# A helical minibinder against a Xenorhabdus HNH endonuclease

Let's begin with the surface the binder covers, a patch of loops on an HNH endonuclease from Xenorhabdus. It mixes aromatic and aliphatic side chains with polar groups and a few charges, and two helices of our 74-residue binder lie across it.

Here is the target: MTVTIWNWQNEEGTSELECPCGSWKEHWKRFSEEDWPQQCAVYECNSPPEVGAHIINDDGDRIIVPMCNSCNGRGAGDFRFSLKDMRNPVSSEASDLCGQD

And here is the starting binder: DKQMDFLDLMDESDLSSAQKRRLHDIMGAKQKQMKTDDGQRAAIKAALKEVKGDKKMSKFMRKLAKRNFPDVLN

The two are predicted to dock like this:
């Protein structure tokens, strides 16, 4: 899938969602073609990512990105951000596949 | 992909963190306009005007325009 790098925010109402992969970090690691990165996906944030965060953009795309707890804790509507890279976006909706091999 | 050119040029640049954030804000505000080629030309032209007076950001925007829509520089 191809998505924009601009106009993202944390997706509200996702804190109770559970991924069969065990965590949203594991979901991201499974479906990405990359190692867990050293920096948060939020542009200009240099903190190490700690979770697979649910984010949504103005086009309605819903993805998981590596994010530090500080950025992930900021409320939707108060914190809009750009991403460092969107070459291999990981859909949050692919979680149905986490239990299958 | 024109977004990847933007990101690649940002990585190659000597822009400050504040200048990079400003450029992300400028381009993000034009995202819907940029869904067509004509909109992308207009967005780049408008961004060139918005950064007028900042030498490094203007250099960045001219490089982006040169790669994608060099006619906006004329």
């Amino acid at each position: 899938m191809t998505v924009t790098i601009w106009n993202w925010q944390n997706e509200e109402g996702t804190s109770e969602l559970e991924c069969p992969c065990g965590s949203w970090k594991e979901h991201w690691k499974r479906f990405s073609e990359e190692d867990w990165p050293q920096q948060c996906a939020v542009y200009e944030c240099n903190s190490p990512p700690e979770v697979g965060a649910h984010i949504i953009n103005d086009d309605g795309d819903r993805i998981i990105v590596p994010m530090c707890n500080s950025c992930n804790g900021r409320g939707a509507g108060d914190f809009r951000f750009s991403l460092k890279d969107m070459r291999n976006p990981v859909s949050s909706e692919a979680s149905d596949l986490c239990g299958q091999d | 992909d024109k977004q990847m050119d933007f990101l690649d040029l940002m990585d190659e640049s000597d822009l400050s963190s504040a200048q990079k954030r400003r450029l992300h804000d400028i381009m993000g505000a034009k995202q819907k306009q940029m869904k067509t080629d004509d909109g992308q030309r207009a967005a780049i032209k408008a961004a060139l005007k918005e950064v007028k007076g900042d030498k490094k950001m203007s250099k960045f925007m001219r490089k982006l325009a040169k790669r994608n829509f060099p006619d906006v520089l004329n």

All structures and outcomes here come from computation, and no affinity has been measured. At each step we mutate the parent sequence, meaning the best design so far, and compare the variant with it.

Step 1. We make R21M and H24L, both in helix 2. Binder R21 grazes target E44, while H24 hydrogen-bonds to target W6 and S82 and rests against Y43 and S82. Computationally, the variant compares favorably with its parent, so both mutations stay. M21 packs against E44, and L24 sits among W6, Y43 and S82. Nonpolar contact with those rings may outweigh the lost hydrogen bonds, though we cannot separate the two changes.

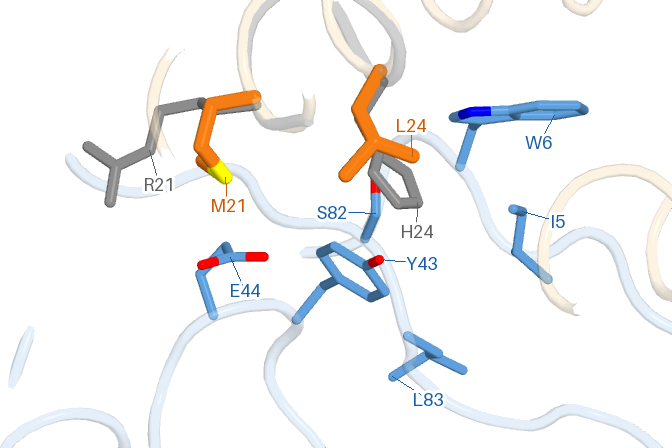
H24L and R21M near target W6, Y43, E44 and S82, with old side chains gray, new ones orange and target residues blue. In every panel, a dashed line is a polar contact in that particular model; the text goes by what most predictions agree on, which may be fewer bonds.

Step 2. Next come M4L in helix 1, where methionine lies against target M86 and R87, and K20R in helix 2, where lysine leans on target Y43. Predicted affinity stands about level with the parent's, and we keep the parent. L4 has the same neighbors, and R20 trades packing for a hydrogen bond to Y43, apparently an even exchange overall.

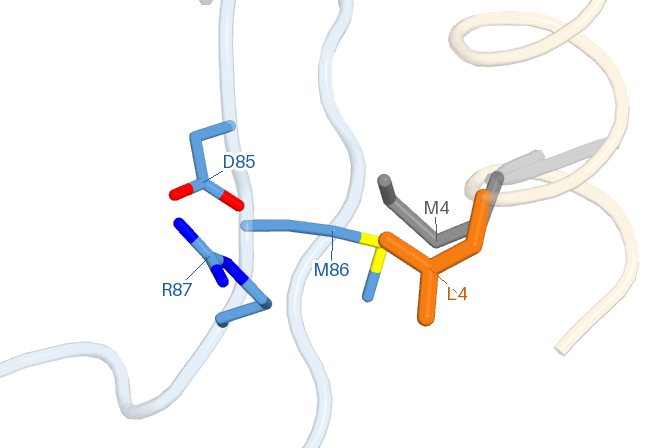
M4L beside target M86 and R87.

Step 3. Now take L7A and M34F. Binder L7 touches target I5 and Y43, and M34 touches W6. The prediction is a large regression, with no reliable placement of the binder. Alanine may leave a gap, or the rigid phenyl ring may crowd W6.

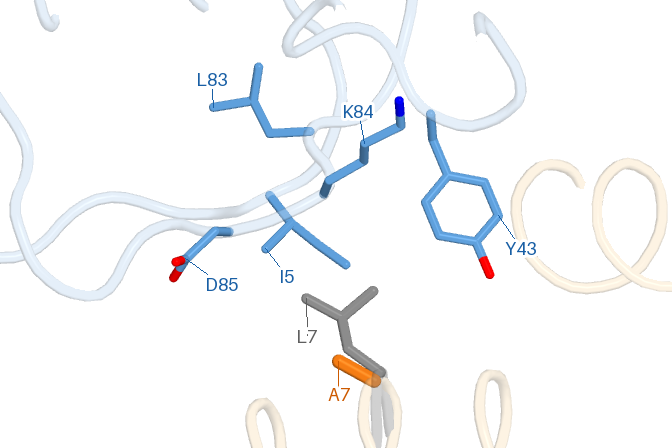
L7A overlaid on the parent's pose, near target I5, Y43 and K84.

Step 4. We combine M4L, L7V, S17I and Q31D. In helix 1, M4 contacts target M86 and R87, and L7 contacts I5 and Y43. In helix 2, S17 hydrogen-bonds to E44, while Q31 packs against T4 and W6 and hydrogen-bonds to N7 and D59. The modelled complex is likely tighter, and all four mutations carry forward. L4 retains R87, V7 brushes I5 and K84, and I17 reaches Y43. D31 hydrogen-bonds to T4 but brings a negative charge near D59. The new bond and ring contact may help, although none is tested alone.

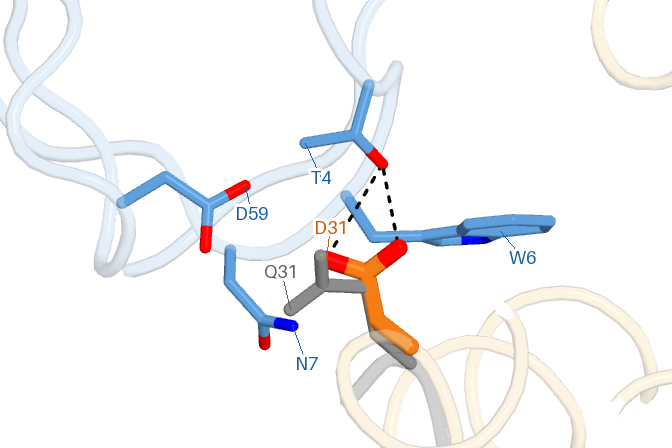
Q31D among target T4, W6, N7 and D59.

Step 5. Consider Q3A and L24E. Binder Q3 hydrogen-bonds to target T4 and packs against T4 and W6. L24 contacts W6, Y43 and S82, and its backbone hydrogen-bonds to W6. Predicted affinity is far lower, so both are dropped. The model cannot settle on a complex, perhaps because we have removed an amide and put a charge between aromatic rings.

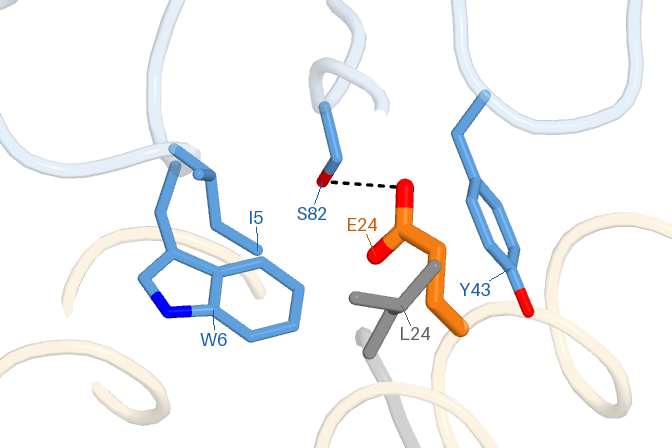
L24E near target W6, Y43 and S82.

Step 6. We try K20W and D31L, replacing the lysine against target Y43 and the aspartate bonded to T4. With these, the binder is expected to bind much more loosely, and the parent stands. No dependable arrangement emerges. Leucine removes the like charge near D59 but also the hydrogen bond, and tryptophan may be too bulky.

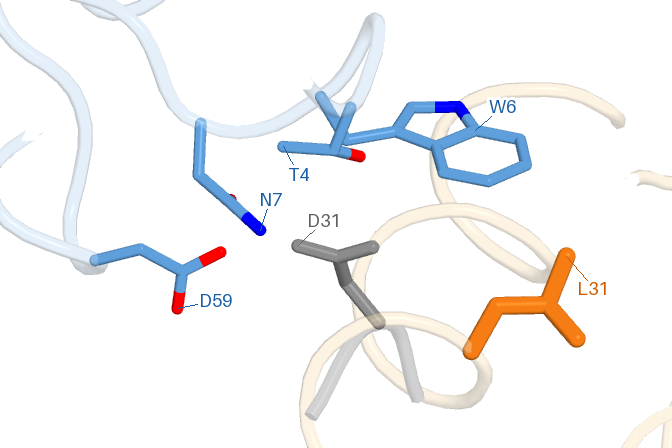
D31L overlaid on the parent's pose, near target T4, W6 and D59.

Step 7. K32I and K35A replace two lysines in helix 2. K32 skims target D58 and D59, and K35 forms a salt bridge with D59. Computationally, this binder compares very unfavorably with its parent, and its position is uncertain. Losing two positive charges beside an acidic loop is a plausible cause.

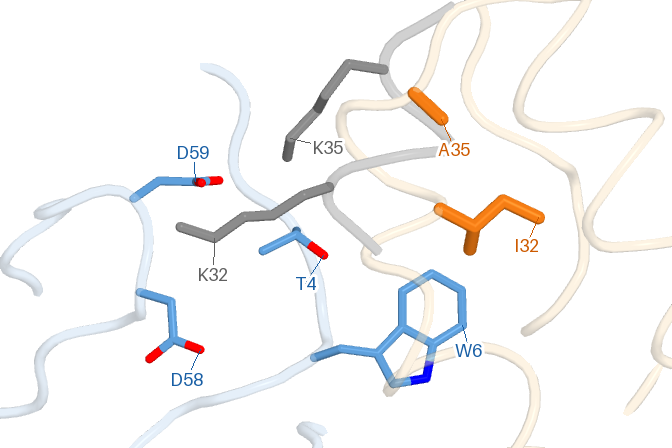
K32I and K35A overlaid on the parent's pose, near target D58 and D59.

Step 8. Now we make M27L and D31E. Both old side chains lie against target W6, and D31 also hydrogen-bonds to T4. Predicted affinity rises above the parent's, giving us a new parent sequence. L27 stays on W6, while E31 loses the T4 bond and remains near D59. Elsewhere, binder Q3 gains a hydrogen bond to the V3 backbone, F6 meets I5, and D8 regains a salt bridge to R87 lost in step 1. The benefit may lie in how helix 1 settles.

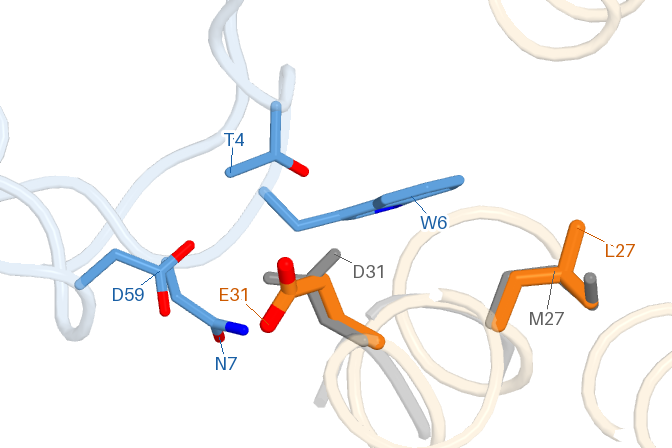
D31E and M27L around target T4, W6 and D59.

Step 9. Next are Q3M and G28S. Binder Q3 hydrogen-bonds to target T4 and the backbones of V3 and I5, and the G28 backbone bonds to N7. We get a steep predicted regression and no trustworthy complex. Methionine cannot reproduce the amide's bonds, and even serine might crowd the close approach to N7.

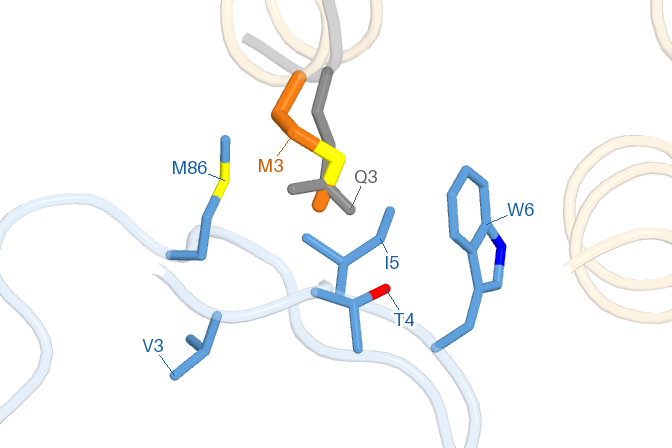
Q3M overlaid on the parent's pose, near target V3, T4 and I5.

Step 10. We pair M10I with L24Q. Binder M10 only grazes target Y43, while L24 lies among W6, Y43 and S82. The complex is predicted to be much looser, so neither stays. There is no reliable structure to inspect, but glutamine may suit those rings less well than leucine, and isoleucine may disturb helix 1.

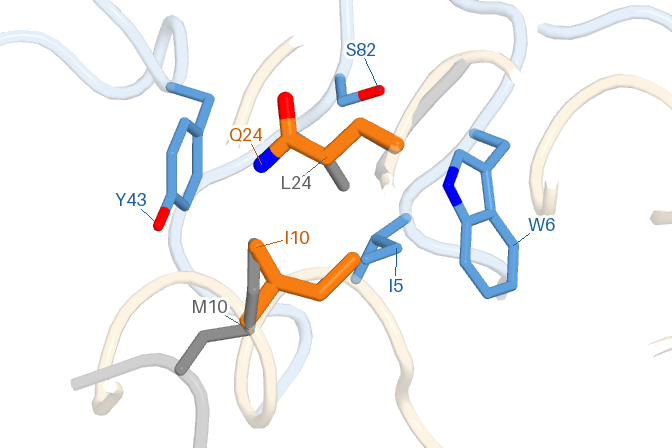
L24Q and M10I overlaid on the parent's pose, near target W6, Y43 and S82.

Step 11. Take I17V and M21N. Both old residues contact target Y43, and M21 also touches E44. Computed affinity is far below the parent's, and the binder has no clear resting place. Both side chains get shorter, which may thin the cover over Y43.

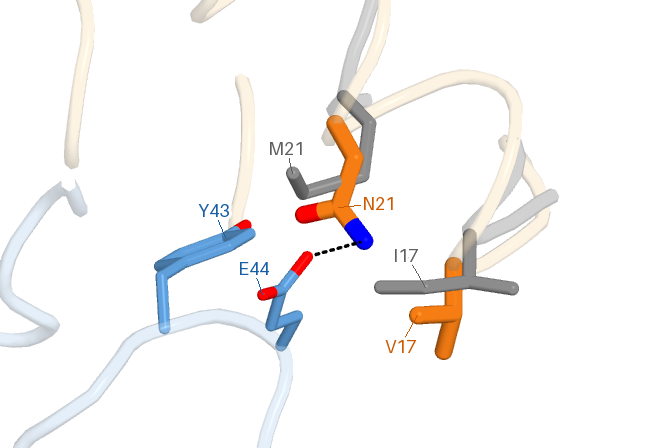
M21N and I17V beside target Y43 and E44.

Step 12. K20R returns, with L27I, at positions touching target Y43 and W6 respectively. The variant is expected to bind more loosely, and we set it aside. Both contacts persist, so they don't explain the loss. Since K20R appeared in a neutral pair earlier, suspicion falls on isoleucine, whose branching near the backbone suits helices less well.

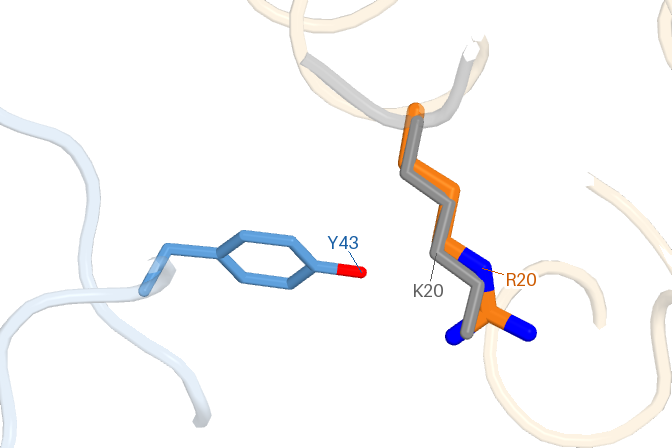
K20R beside target Y43.

Step 13. Here we make K2L and E31D. Binder K2, in helix 1, has no lasting target contact, and E31 packs against T4 and W6. Computationally, the variant compares favorably and becomes the parent sequence. D31 recovers its hydrogen bond to T4, L2 makes no steady contact, and I17 leaves Y43. The recovered bond may explain the gain, which would suggest that step 8 owed more to M27L.

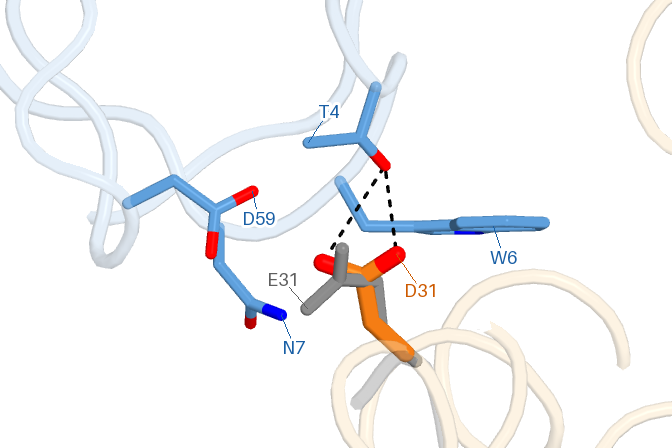
E31D among target T4, W6, N7 and D59.

Step 14. D8F and M21Y replace the salt bridge partner of target R87 and the methionine against E44. Predicted affinity falls far below the parent's, so we discard both. F8 finds no stable partner. Y21 still touches E44, but binder K20 loses Y43 and L24 loses S82. The missing salt bridge and a ring that shifts helix 2 could both contribute.

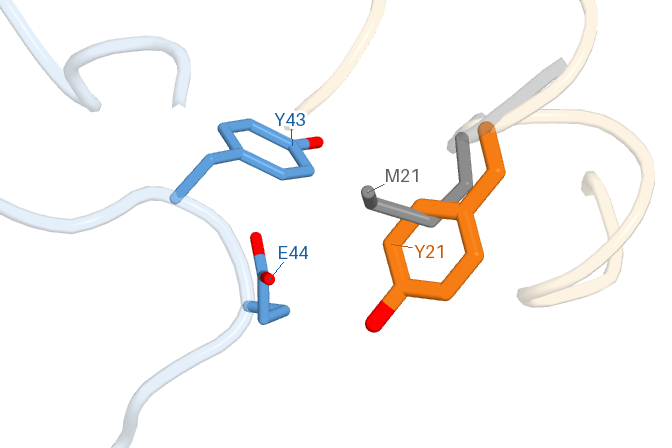
M21Y beside target Y43 and E44.

Step 15. Now consider F6V and L27F. Binder F6 covers target I5 and W6, and L27 rests on W6. The model reports a regression, and the parent remains. V6 scarcely reaches W6, while F27 keeps that contact. Binder Q3 and D31 both lose their hydrogen bonds to T4, with D31 bonding to W6 instead. Moving bulk between the helices seems to disturb the fit.

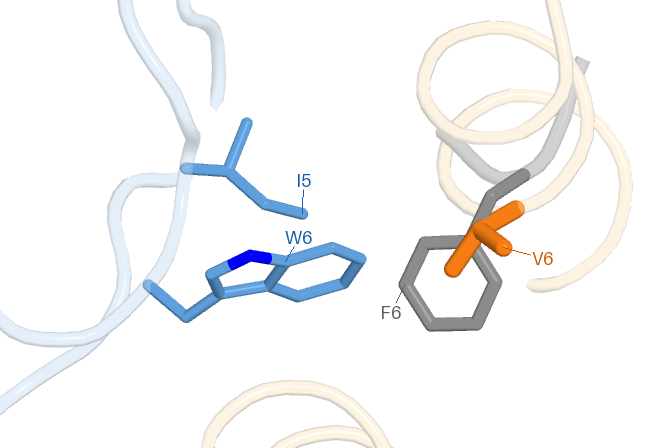
F6V near target I5 and W6.

Step 16. We try M34I, at a contact with target W6, and K35R, at the salt bridge to D59. The modelled complex is likely far looser, and neither mutation is kept. Both interactions survive, so the contacts leave this loss unexplained.

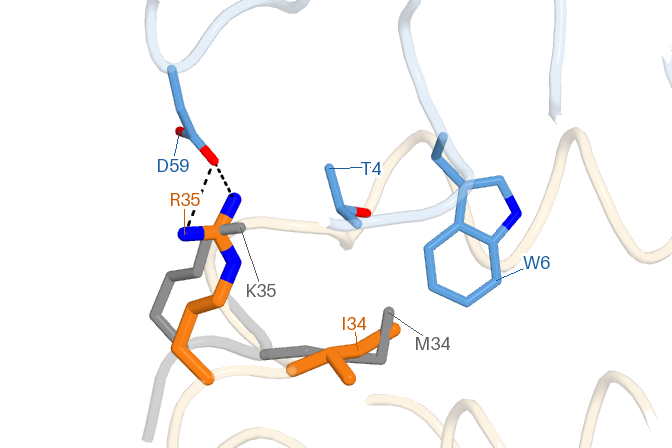
K35R and M34I near target W6 and D59.

Step 17. We combine M21R, L24F, D31P and K35Q in helix 2. The old residues engage target E44, the Y43 and S82 pair, T4 and W6, and D59, respectively. Predicted affinity is much lower, with no credible placement, so the parent stays. Proline may break the helix, glutamine cannot form the salt bridge, and phenylalanine may crowd its site.

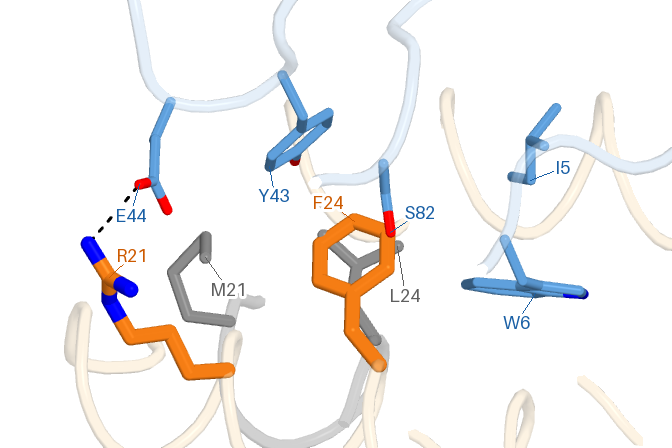
L24F and M21R near target W6, Y43, E44 and S82.

The best design is therefore the one from step 13, carrying K2L, M4L, L7V, S17I, R21M, H24L, M27L and Q31D. It is predicted to bind far better than the start, and its modelled interface is confident.

Here is its sequence: DLQLDFVDLMDESDLSIAQKMRLLDILGAKDKQMKTDDGQRAAIKAALKEVKGDKKMSKFMRKLAKRNFPDVLN

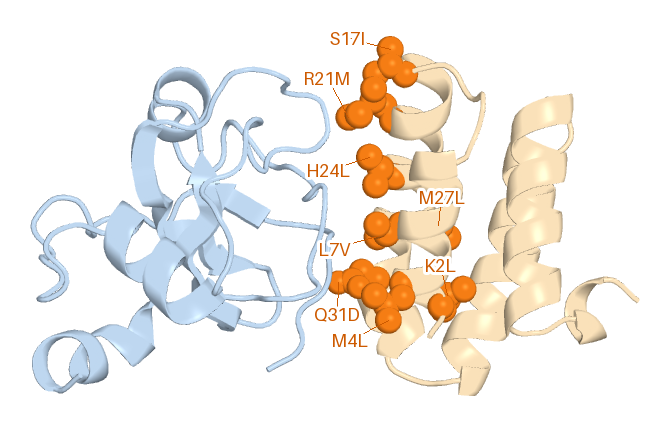
The final complex, with the target pale blue, the binder pale orange and side chains that differ from the start as orange spheres.

So what does this target want? Because mutations always came in groups, the advice for any one position is an inference. The predictions favor nonpolar cover for target W6, from binder F6, L27 and M34, and leucine at binder position 24 against Y43 and S82. Binder L4 and V7 lie against target M86, while M10 and K20 meet Y43 and M21 meets E44.

Around that packing, they favor binder Q3 bonding to the target's V3 to I5 stretch, glycine at 28 beside N7, and aspartate at 31 bonding to T4 despite nearby D59. Two salt bridges complete the interface, binder D8 with target R87 and binder K35 with target D59.

The predictions argue against removing those polar partners, putting glutamate or glutamine at 24, or shrinking 6 to valine or 7 to alanine. Variants with new aromatic rings, or with isoleucine at 27 or 34, also fare worse, so extra hydrophobic character seems useful only where its shape fits.